# Fitting an antibody Fv to a YqcC family protein

The target, a YqcC family protein from the Alteromonas/Salinimonas group: MIDASTLADQLDAIERYLKTHQLWSTDTPEPAALASTKPFAVDTLTFEQWLQFLFLPKARQYALQHGCLPPGMSIAPMAKEVYQHQHSELIHKLLVLDHYSAREVTDD

The starting Fv: VH: EVQLQQSGGELAKPGASVKMSCKSSGYTFTKRNMHWAKQAAGAGLEWIGYINPEIDYTAYNAAFKGKATLAADKSSSTAYMAAAALTSEDSAVYYCARLYRGALDYWGQGTTLTVSS VL: DVLMTQAPLTLPVSLGDQASISCRSSQAVEFQGFASSLEWYLQKPGQSPALLIYKASDRASGVPDRFSGSGSGTDFTLKISRVEAEDLGVYYCFQDLEMPPTFGGGTKLEIK

Predicted complex (target, then binder):
């Protein structure tokens, strides 16, 4: 089982990637955009806005509460669709998170 | 089999402190977070907080900050909850529960705390 | 805090009836297109709570298939297709997506 400190490091690495590759916004989207109920807020946010303003804050909070990621994450396929051959390092980091979210605990 | 064995009931006076225990067996204690919940008589359940026993990280419901303190002893596979400055409102059954795959899959039998009025 | 509102508060049934329990959250308990972070617990008389359903619809190990959970967003339902005596007790829904995790007020299933 992955622990909370390892999950925090993974989430921090994603944030660093976004900041160093011009995917991090200094402007906060309008509250209505952040309140989207569509998957990945696809109707109101870019994918990198969704990562920055919805995913990373929620994933950090959840990891602190539970020591794991929310079950059933599937983020890497959307990242592949949005970025295709760009940002392969980011896509890989998201694939690692999807793996952790789907992985059954083997030890009990 | 997984078991969470909680300490026996407590009778306390107002203003006192209490420390109750939750001894685990049947799994690796440090690999799972331990959560705590309160159930006052005739009331529902209220989440108190959790501890990650591997690193002693704790998180609390704001309603219990300053009231409850969570701790863990790796060598005995035992989690602890202490409550301070007791009042009659602290009278309740207190449960420990293990987090596994995002859910509280095993619960202790509960420790009844009675604070005299 | 996310308010979890259950209905009904008390549900009298005859053995063999279908039972349906509602849980409504004050905000979505979903993580942007992922599985719902909603659980159901049963507390039988004199016992501690026991996990019944997680991820809104997945049964915990050993839970009979007469129990089914459904719903998404803010509206969730637990159904029991044929109530048995061992099903009596208080049912709680629980969200653990938003801090603090919160329980519903409970629904007492009892024989009329």
């Amino acid at each position: 089982m992955i622990d909370a400190s390892t999950l925090a490091d993974q989430l921090d690495a994603i944030e660093r990637y976004l900041k160093t590759h011009q995917l991090w916004s200094t402007d906060t989207p309008e509250p209505a955009a952040l309140a989207s109920t569509k998957p990945f807020a696809v109707d109101t946010l870019t994918f990198e806005q969704w990562l920055q303003f919805l995913f990373l804050p929620k994933a950090r909070q959840y990891a602190l509460q539970h020591g794991c990621l929310p079950p059933g994450m599937s983020i890497a396929p959307m990242a592949k669709e949005v970025y295709q051959h760009q940002h392969s390092e980011l896509i890989h980091k998201l694939l690692v998170l999807d793996h952790y979210s789907a992985r059954e605990v083997t030890d009990d | 089999e997984v078991q969470l064995q909680q300490s026996g009931g407590e009778l306390a006076k107002p203003g006192a402190s209490v420390k109750m225990s939750c001894k685990s067996s049947g799994y690796t204690f440090t690999k799972r977070n331990m959560h705590w919940a309160k159930q006052a008589a005739g009331a529902g359940l209220e989440w108190i907080g959790y501890i990650n026993p591997e690193i002693d990280y704790t998180a609390y419901n704001a309603a219990f900050k300053g009231k409850a303190t969570l701790a863990a002893d790796k060598s005995s596979s035992t989690a602890y909850m202490a409550a301070a400055a007791l009042t009659s409102e602290d009278s309740a059954v207190y449960y420990c529960a293990r987090l596994y795959r995002g859910a509280l899959d095993y619960w202790g039998q509960g420790t009844t705390l009675t604070v005299s009025s | 805090d996310v308010l979890m509102t259950q209905a009904p508060l008390t549900l009298p049934v005859s053995l063999g009836d279908q039972a349906s329990i509602s849980c409504r959250s004050s905000q979505a308990v979903e993580f942007q297109g992922f599985a719902s972070s909603l659980e159901w617990y049963l507390q039988k008389p004199g016992q501690s709570p026991a996990l019944l359903i997680y991820k809104a619809s997945d049964r915990a190990s050993g839970v009979p298939d007469r129990f089914s959970g459904s719903g998404s967003g803010t509206d969730f339902t637990l159904k029991i297709s044929r109530v048995e005596a061992e099903d009596l007790g208080v049912y709680y829904c629980f969200q653990d997506l938003e801090m603090p995790p919160t329980f519903g007020g409970g629904t007492k299933l009892e024989i009329k």

The site combines a helical surface, including W50, F55, K58, Y62, Q65 and H66, with loops around P39, P70–S74 and E104–D108. Numbering runs sequentially along each chain. Binder residues are marked VH or VL, and unmarked residues are the target's.

Every structure here, and every gain or loss, is a computational estimate rather than a measurement. Each step is compared with the reference, the best design so far. At first this is the starting Fv, which cannot be placed reliably on the target.

## Step 1: CDR-H3 and CDR-L1

Do VH L99→Y and VL F31→T leave the Fv binding better or worse?

Prediction: Worse. One swap adds an aromatic ring and the other removes one, but neither design docks convincingly, so contacts cannot explain the result.

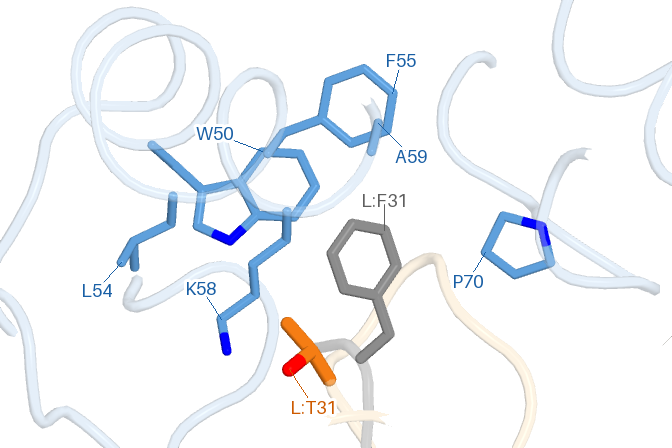
VL F31→T near W50, F55 and K58, with the old side chain gray, the new one orange and target residues blue. The close-ups each come from a single predicted structure, whose polar contacts are dashed; the text counts only contacts that most of the models share.

## Step 2: CDR-H1 and CDR-H3

Is binding better after VH N33→S and VH R101→K?

Prediction: No, it's worse. Serine shortens a polar side chain, and lysine keeps arginine's charge with fewer hydrogen-bond donors. The placement stays uncertain, and both swaps are dropped.

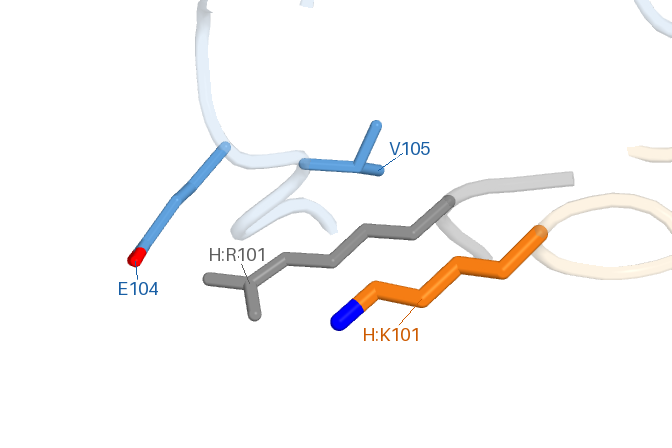
VH R101→K with target E104 and V105.

## Step 3: CDR-H1 and CDR-L1

Does the variant with VH K31→T and VL F34→N hold the target more tightly?

Prediction: Seemingly not; its grip loosens. A positive charge and a hydrophobic ring give way to small polar groups, with no dependable complex to show which matters.

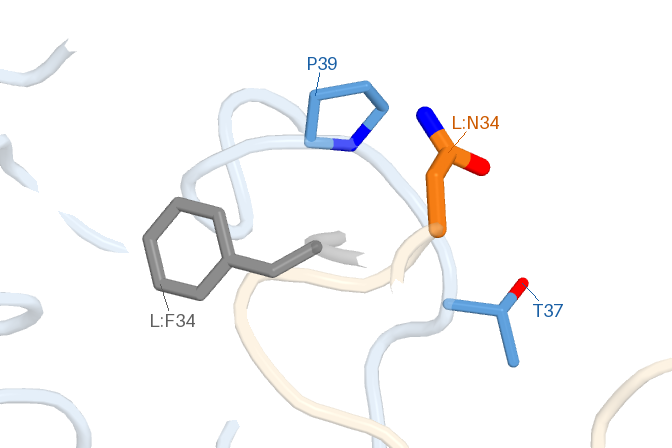
VL F34→N with T37 and P39, the old binder laid onto the new pose.

## Step 4: CDR-H1 and CDR-L3

How does a design with VH R32→K and VL P101→R compare with the reference?

Prediction: It probably underperforms. The first swap conserves charge, while the second trades a rigid proline for a long, charged side chain. The binding mode remains unresolved.

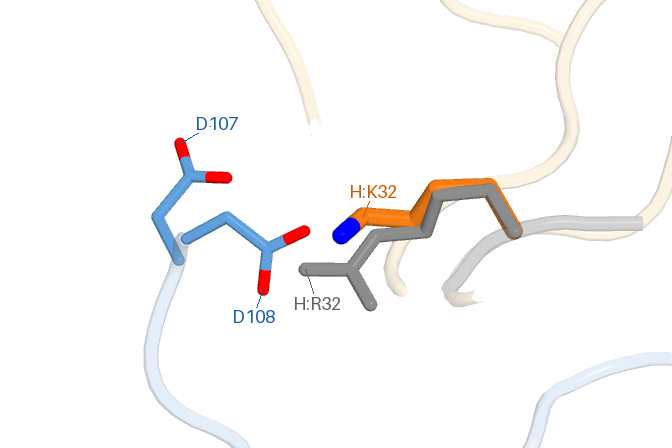
VH R32→K with D107 and D108, the old binder laid onto the new pose.

## Step 5: CDR-H3 and CDR-L3

What do VH G102→S and VL D96→P do to recognition of the target?

Prediction: Recognition suffers. Both swaps restrict backbone freedom, and proline also removes a carboxylate and a backbone NH. Without a trustworthy structure, the cause stays open.

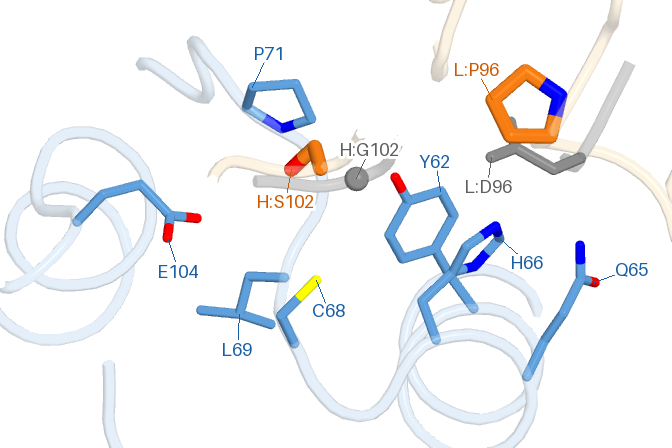
VL D96→P and VH G102→S with Y62, Q65, H66 and P71.

## Step 6: CDR-H2 and CDR-H3

Briefly, how do VH Y50→W and VH R101→S affect binding?

Prediction: They impair it. One ring grows and a positive charge disappears, again without a settled placement. The starting Fv remains the reference.

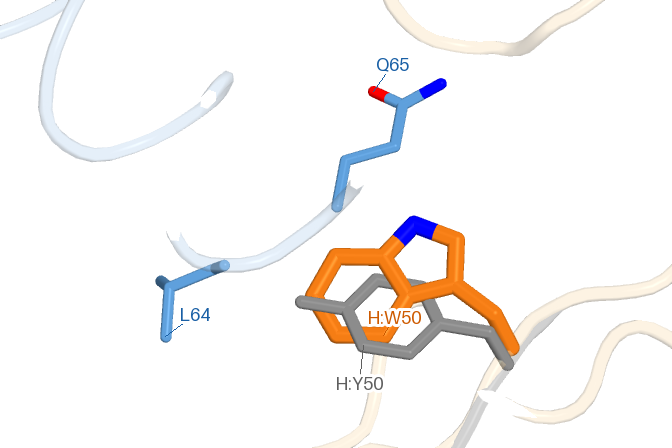
VH Y50→W with L64 and Q65, the old binder laid onto the new pose.

## Step 7: CDR-H2 and CDR-L3

With VH Y57→Q and VL M99→L, does the Fv bind more or less strongly than the reference?

Prediction: More strongly. The Fv now takes up a credible position, with VH Q57 against L64 and VL L99 against Q61 and Q65. The slimmer glutamine or the less flexible leucine may fit this helix more easily, though their effects cannot be separated. Both swaps enter the reference.

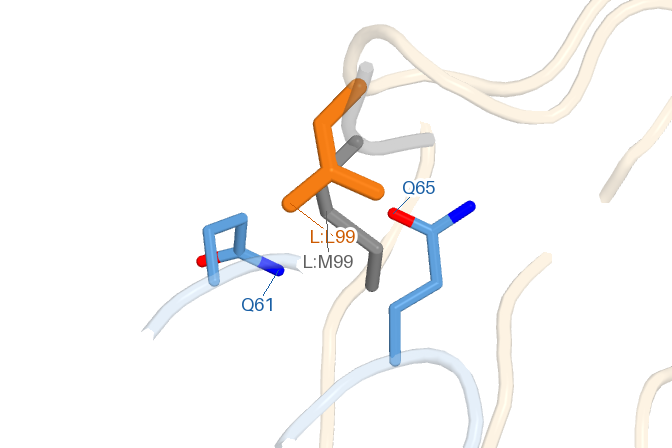
VL M99→L with Q61 and Q65.

## Step 8: CDR-L1

Does binding improve after VL G33→V and VL F34→Y?

Prediction: No, it worsens, and the docking becomes unreliable again. In the reference, VL G33 skims the G72–I75 stretch, while VL F34 rests against F55, K58, P70 and M73. Valine may crowd that close approach, or tyrosine's hydroxyl may sit poorly in largely nonpolar surroundings. Neither is kept.

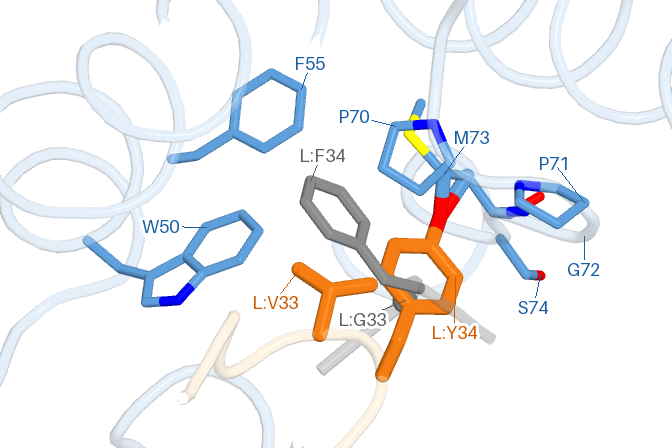
VL F34→Y and VL G33→V with W50, F55 and P70–S74.

## Step 9: CDR-H1 and CDR-L1

Is the grip tighter with VH N33→F and VL A35→V?

Prediction: Seemingly yes. VH N33 hydrogen-bonds to the backbone of L64 and Q65, whereas phenylalanine lies across Q65, H66 and G67. At VL 35, valine turns a glancing contact with P71 into a snug one.

Elsewhere, VH R101 leaves V105 and bonds to the backbone of target S101 and R103. VL F31 exchanges W50 for A59, and VH Y50 stops leaning on L64. Broader nonpolar coverage plausibly helps, and the pair is carried forward.

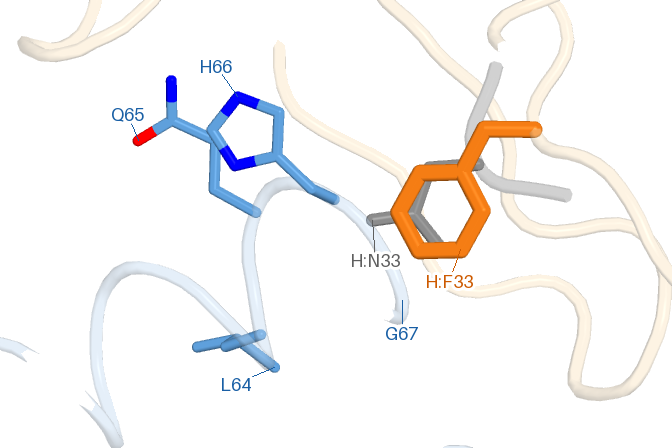
VH N33→F with L64, Q65, H66 and G67.

## Step 10: CDR-H2 and CDR-L3

How do VH Q57→L and VL L99→K measure up against the reference?

Prediction: The variant probably falls short. Either side chain at VH 57 only grazes L64, and lysine meets Q65 as leucine does. VH R32 gains contact with M1, but the backbone of VL D96 loses its hydrogen bond to Q65. That lost bond may be the cost, since the swapped positions explain little themselves.

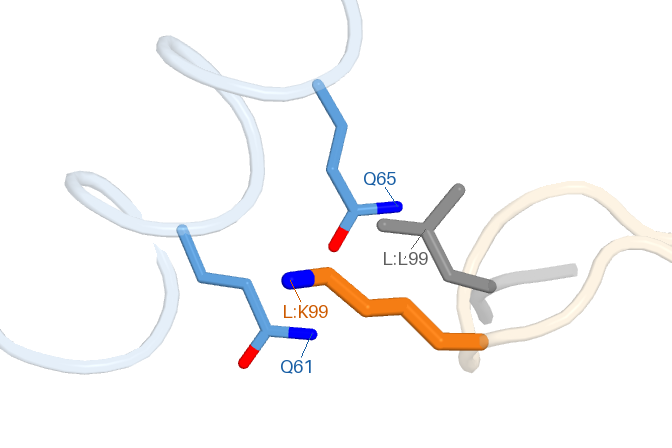
VL L99→K with Q61 and Q65.

## Step 11: CDR-H1 and CDR-H3

How does recognition respond to VH R32→K and VH Y100→P?

Prediction: It suffers. VH R32 forms a salt bridge with D107, which lysine only brushes despite its equal charge. VH Y100 covers V105 and hydrogen-bonds to its backbone, while proline makes only faint contacts. VH R101 picks up V105, and VL F31 loses Y62. The weakened hold on the target's tail is a likely cause.

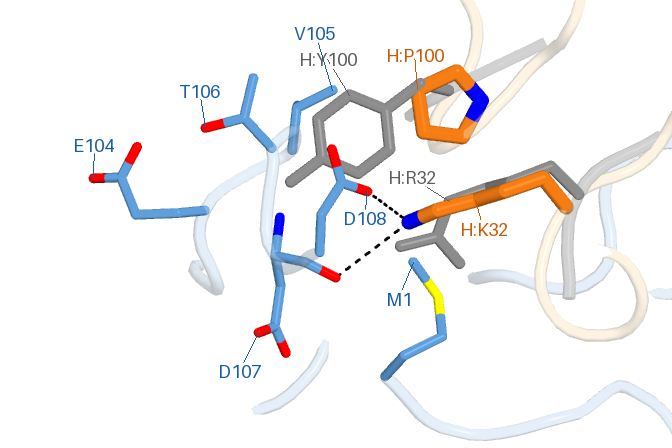
VH R32→K and VH Y100→P with M1 and E104–D108.

## Step 12: CDR-H1 and CDR-L1

In short, what do VH F33→T and VL F31→L do to binding?

Prediction: They impair it severely. Threonine touches Q65 and bonds to its backbone, but gives up the ring's contact with H66 and G67. Leucine keeps F55 and K58 and adds W50, yet loses A59, Y62 and P70. VH Y50 and VH R101 also lose their hydrogen bonds to the target backbone. Removing both rings seems to cost more than the new contacts repay.

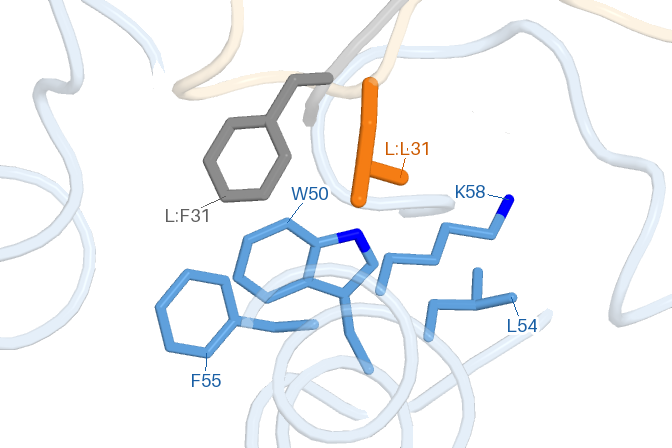
VL F31→L with W50, L54, F55 and K58, the old binder laid onto the new pose.

## Step 13: CDR-H2 and CDR-L1

Is binding better or worse with VH Y50→D and VL F34→L?

Prediction: Worse. VH Y50 bonds to the L64 backbone and lies against Q65, while the short aspartate hardly reaches Q65. VL F34 here spans F40, W50 and M73–I75; leucine keeps F40 and W50 and adds P39, but lets go of the M73–I75 stretch.

VH Q57 takes over bonding to L64, and VH R32 switches from D107 to D108, but VL D96 loses its bonds to Q65. The smaller side chains apparently leave both patches less well held.

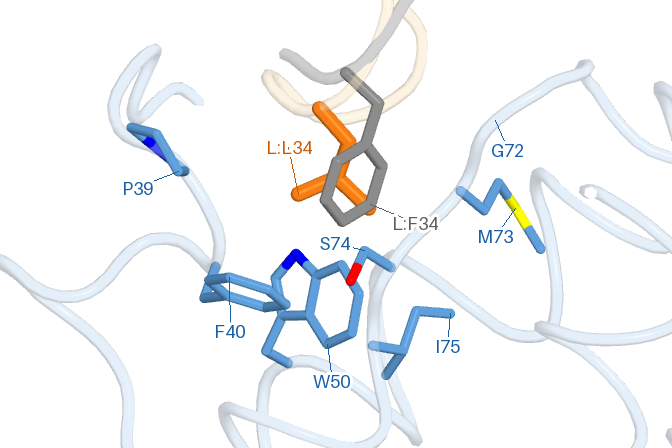
VL F34→L with P39, F40, W50 and G72–I75.

## Step 14: CDR-H3 and CDR-L1

Is binding any better after VH Y100→H and VL F34→Y?

Prediction: No, it's worse. Histidine gives up tyrosine's hold on V105 and merely skirts D107 and D108. At VL 34, tyrosine retains only M73 from phenylalanine's broad patch. VH R101 also loses its bonds to the target backbone, and VL L97 leaves Y62. As in step 8, the hydroxyl may be unwelcome, but it is never tested alone.

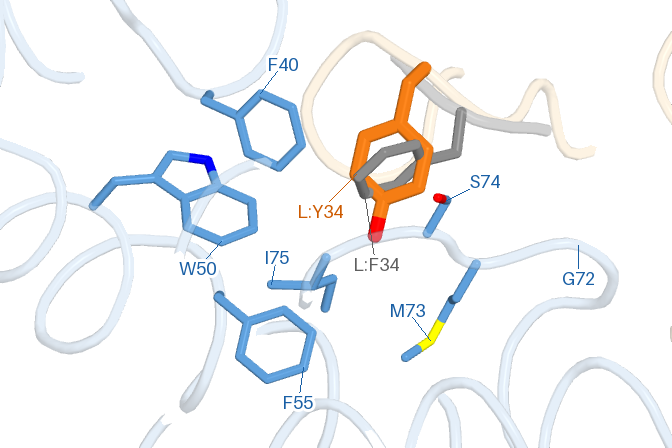
VL F34→Y with F40, W50, F55 and G72–I75.

## Step 15: CDR-H3 and CDR-L1

Does the variant with VH G102→S and VL F31→Y hold on more tightly?

Prediction: Seemingly yes. Where glycine hardly meets Y62, H66 and C68, serine hydrogen-bonds to Y62 and nestles against P71. VL F31 covers F55, K58, A59, Y62 and P70; tyrosine has a narrower footprint on L54 and K58.

Around it, VL Q32 reaches P39, VL G33 forms a backbone-to-backbone hydrogen bond with S74, and VL F34 trades F40 for L54. VH R101 loses its bonds to the target backbone. The new hydrogen bonds and reseated CDR-L1 may outweigh the losses, and both swaps are kept. The same serine appears in step 5's losing pair, so its value may depend on context.

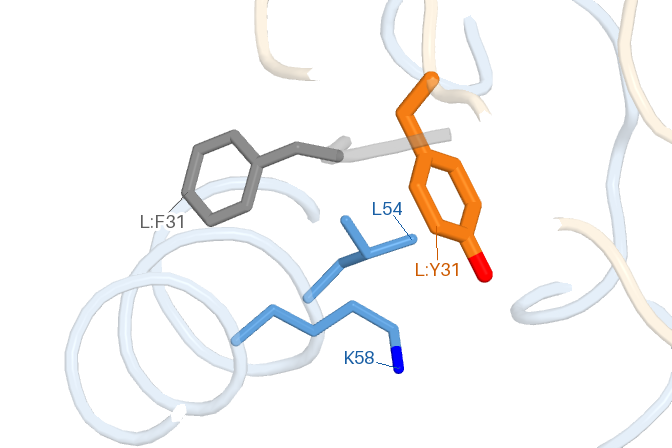
VL F31→Y with L54 and K58, the old binder laid onto the new pose.

## The resulting design

The best design overall comes from step 15: VH: EVQLQQSGGELAKPGASVKMSCKSSGYTFTKRFMHWAKQAAGAGLEWIGYINPEIDQTAYNAAFKGKATLAADKSSSTAYMAAAALTSEDSAVYYCARLYRSALDYWGQGTTLTVSS VL: DVLMTQAPLTLPVSLGDQASISCRSSQAVEYQGFVSSLEWYLQKPGQSPALLIYKASDRASGVPDRFSGSGSGTDFTLKISRVEAEDLGVYYCFQDLELPPTFGGGTKLEIK

It carries VH N33→F, Y57→Q and G102→S, with VL F31→Y, A35→V and M99→L. It is predicted to bind far better than the start, with moderate confidence in the modelled interface.

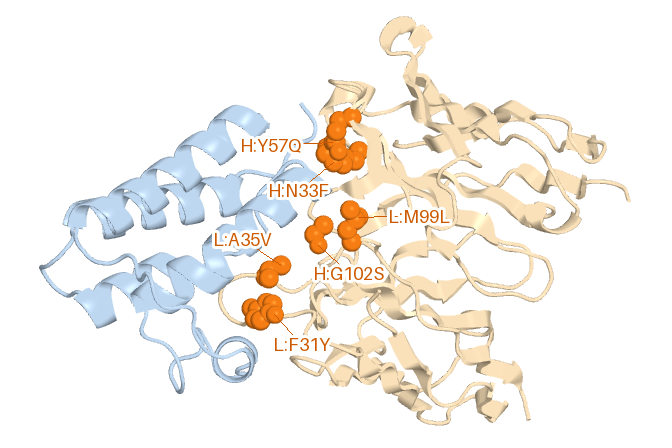
The whole final complex, with the target pale blue, the binder pale orange and side chains that differ from the start as orange spheres.

## What does this target want?

The swaps all come in pairs, so preferences at single positions are inferences.

On the largely hydrophobic patch of W50, L54, F55, P70 and M73, the predictions favor phenylalanine at VL 34. They also favor an aromatic ring at VL 31, glycine at VL 33 beside S74, and valine at VL 35 against Y62 and P70.

Around Q61–G67, they favor broad packing from VH F33, VH Y50 and VL L99, together with hydrogen bonds from VL D96 to Q65 and H66 and from VH S102 to Y62. Nearby, VL E98 pairs with K58.

The acidic tail suits positive side chains: VH R32 and VH R98 bridge to D107, and VH K31 to D108, while VH Y100 holds V105.

The predictions discourage shrinking the aromatic side chains at VH 33, 50 and 100 or VL 31 and 34. They also advise caution with seemingly mild swaps, since VL F34→Y and VH R32→K appear only in designs predicted to bind worse.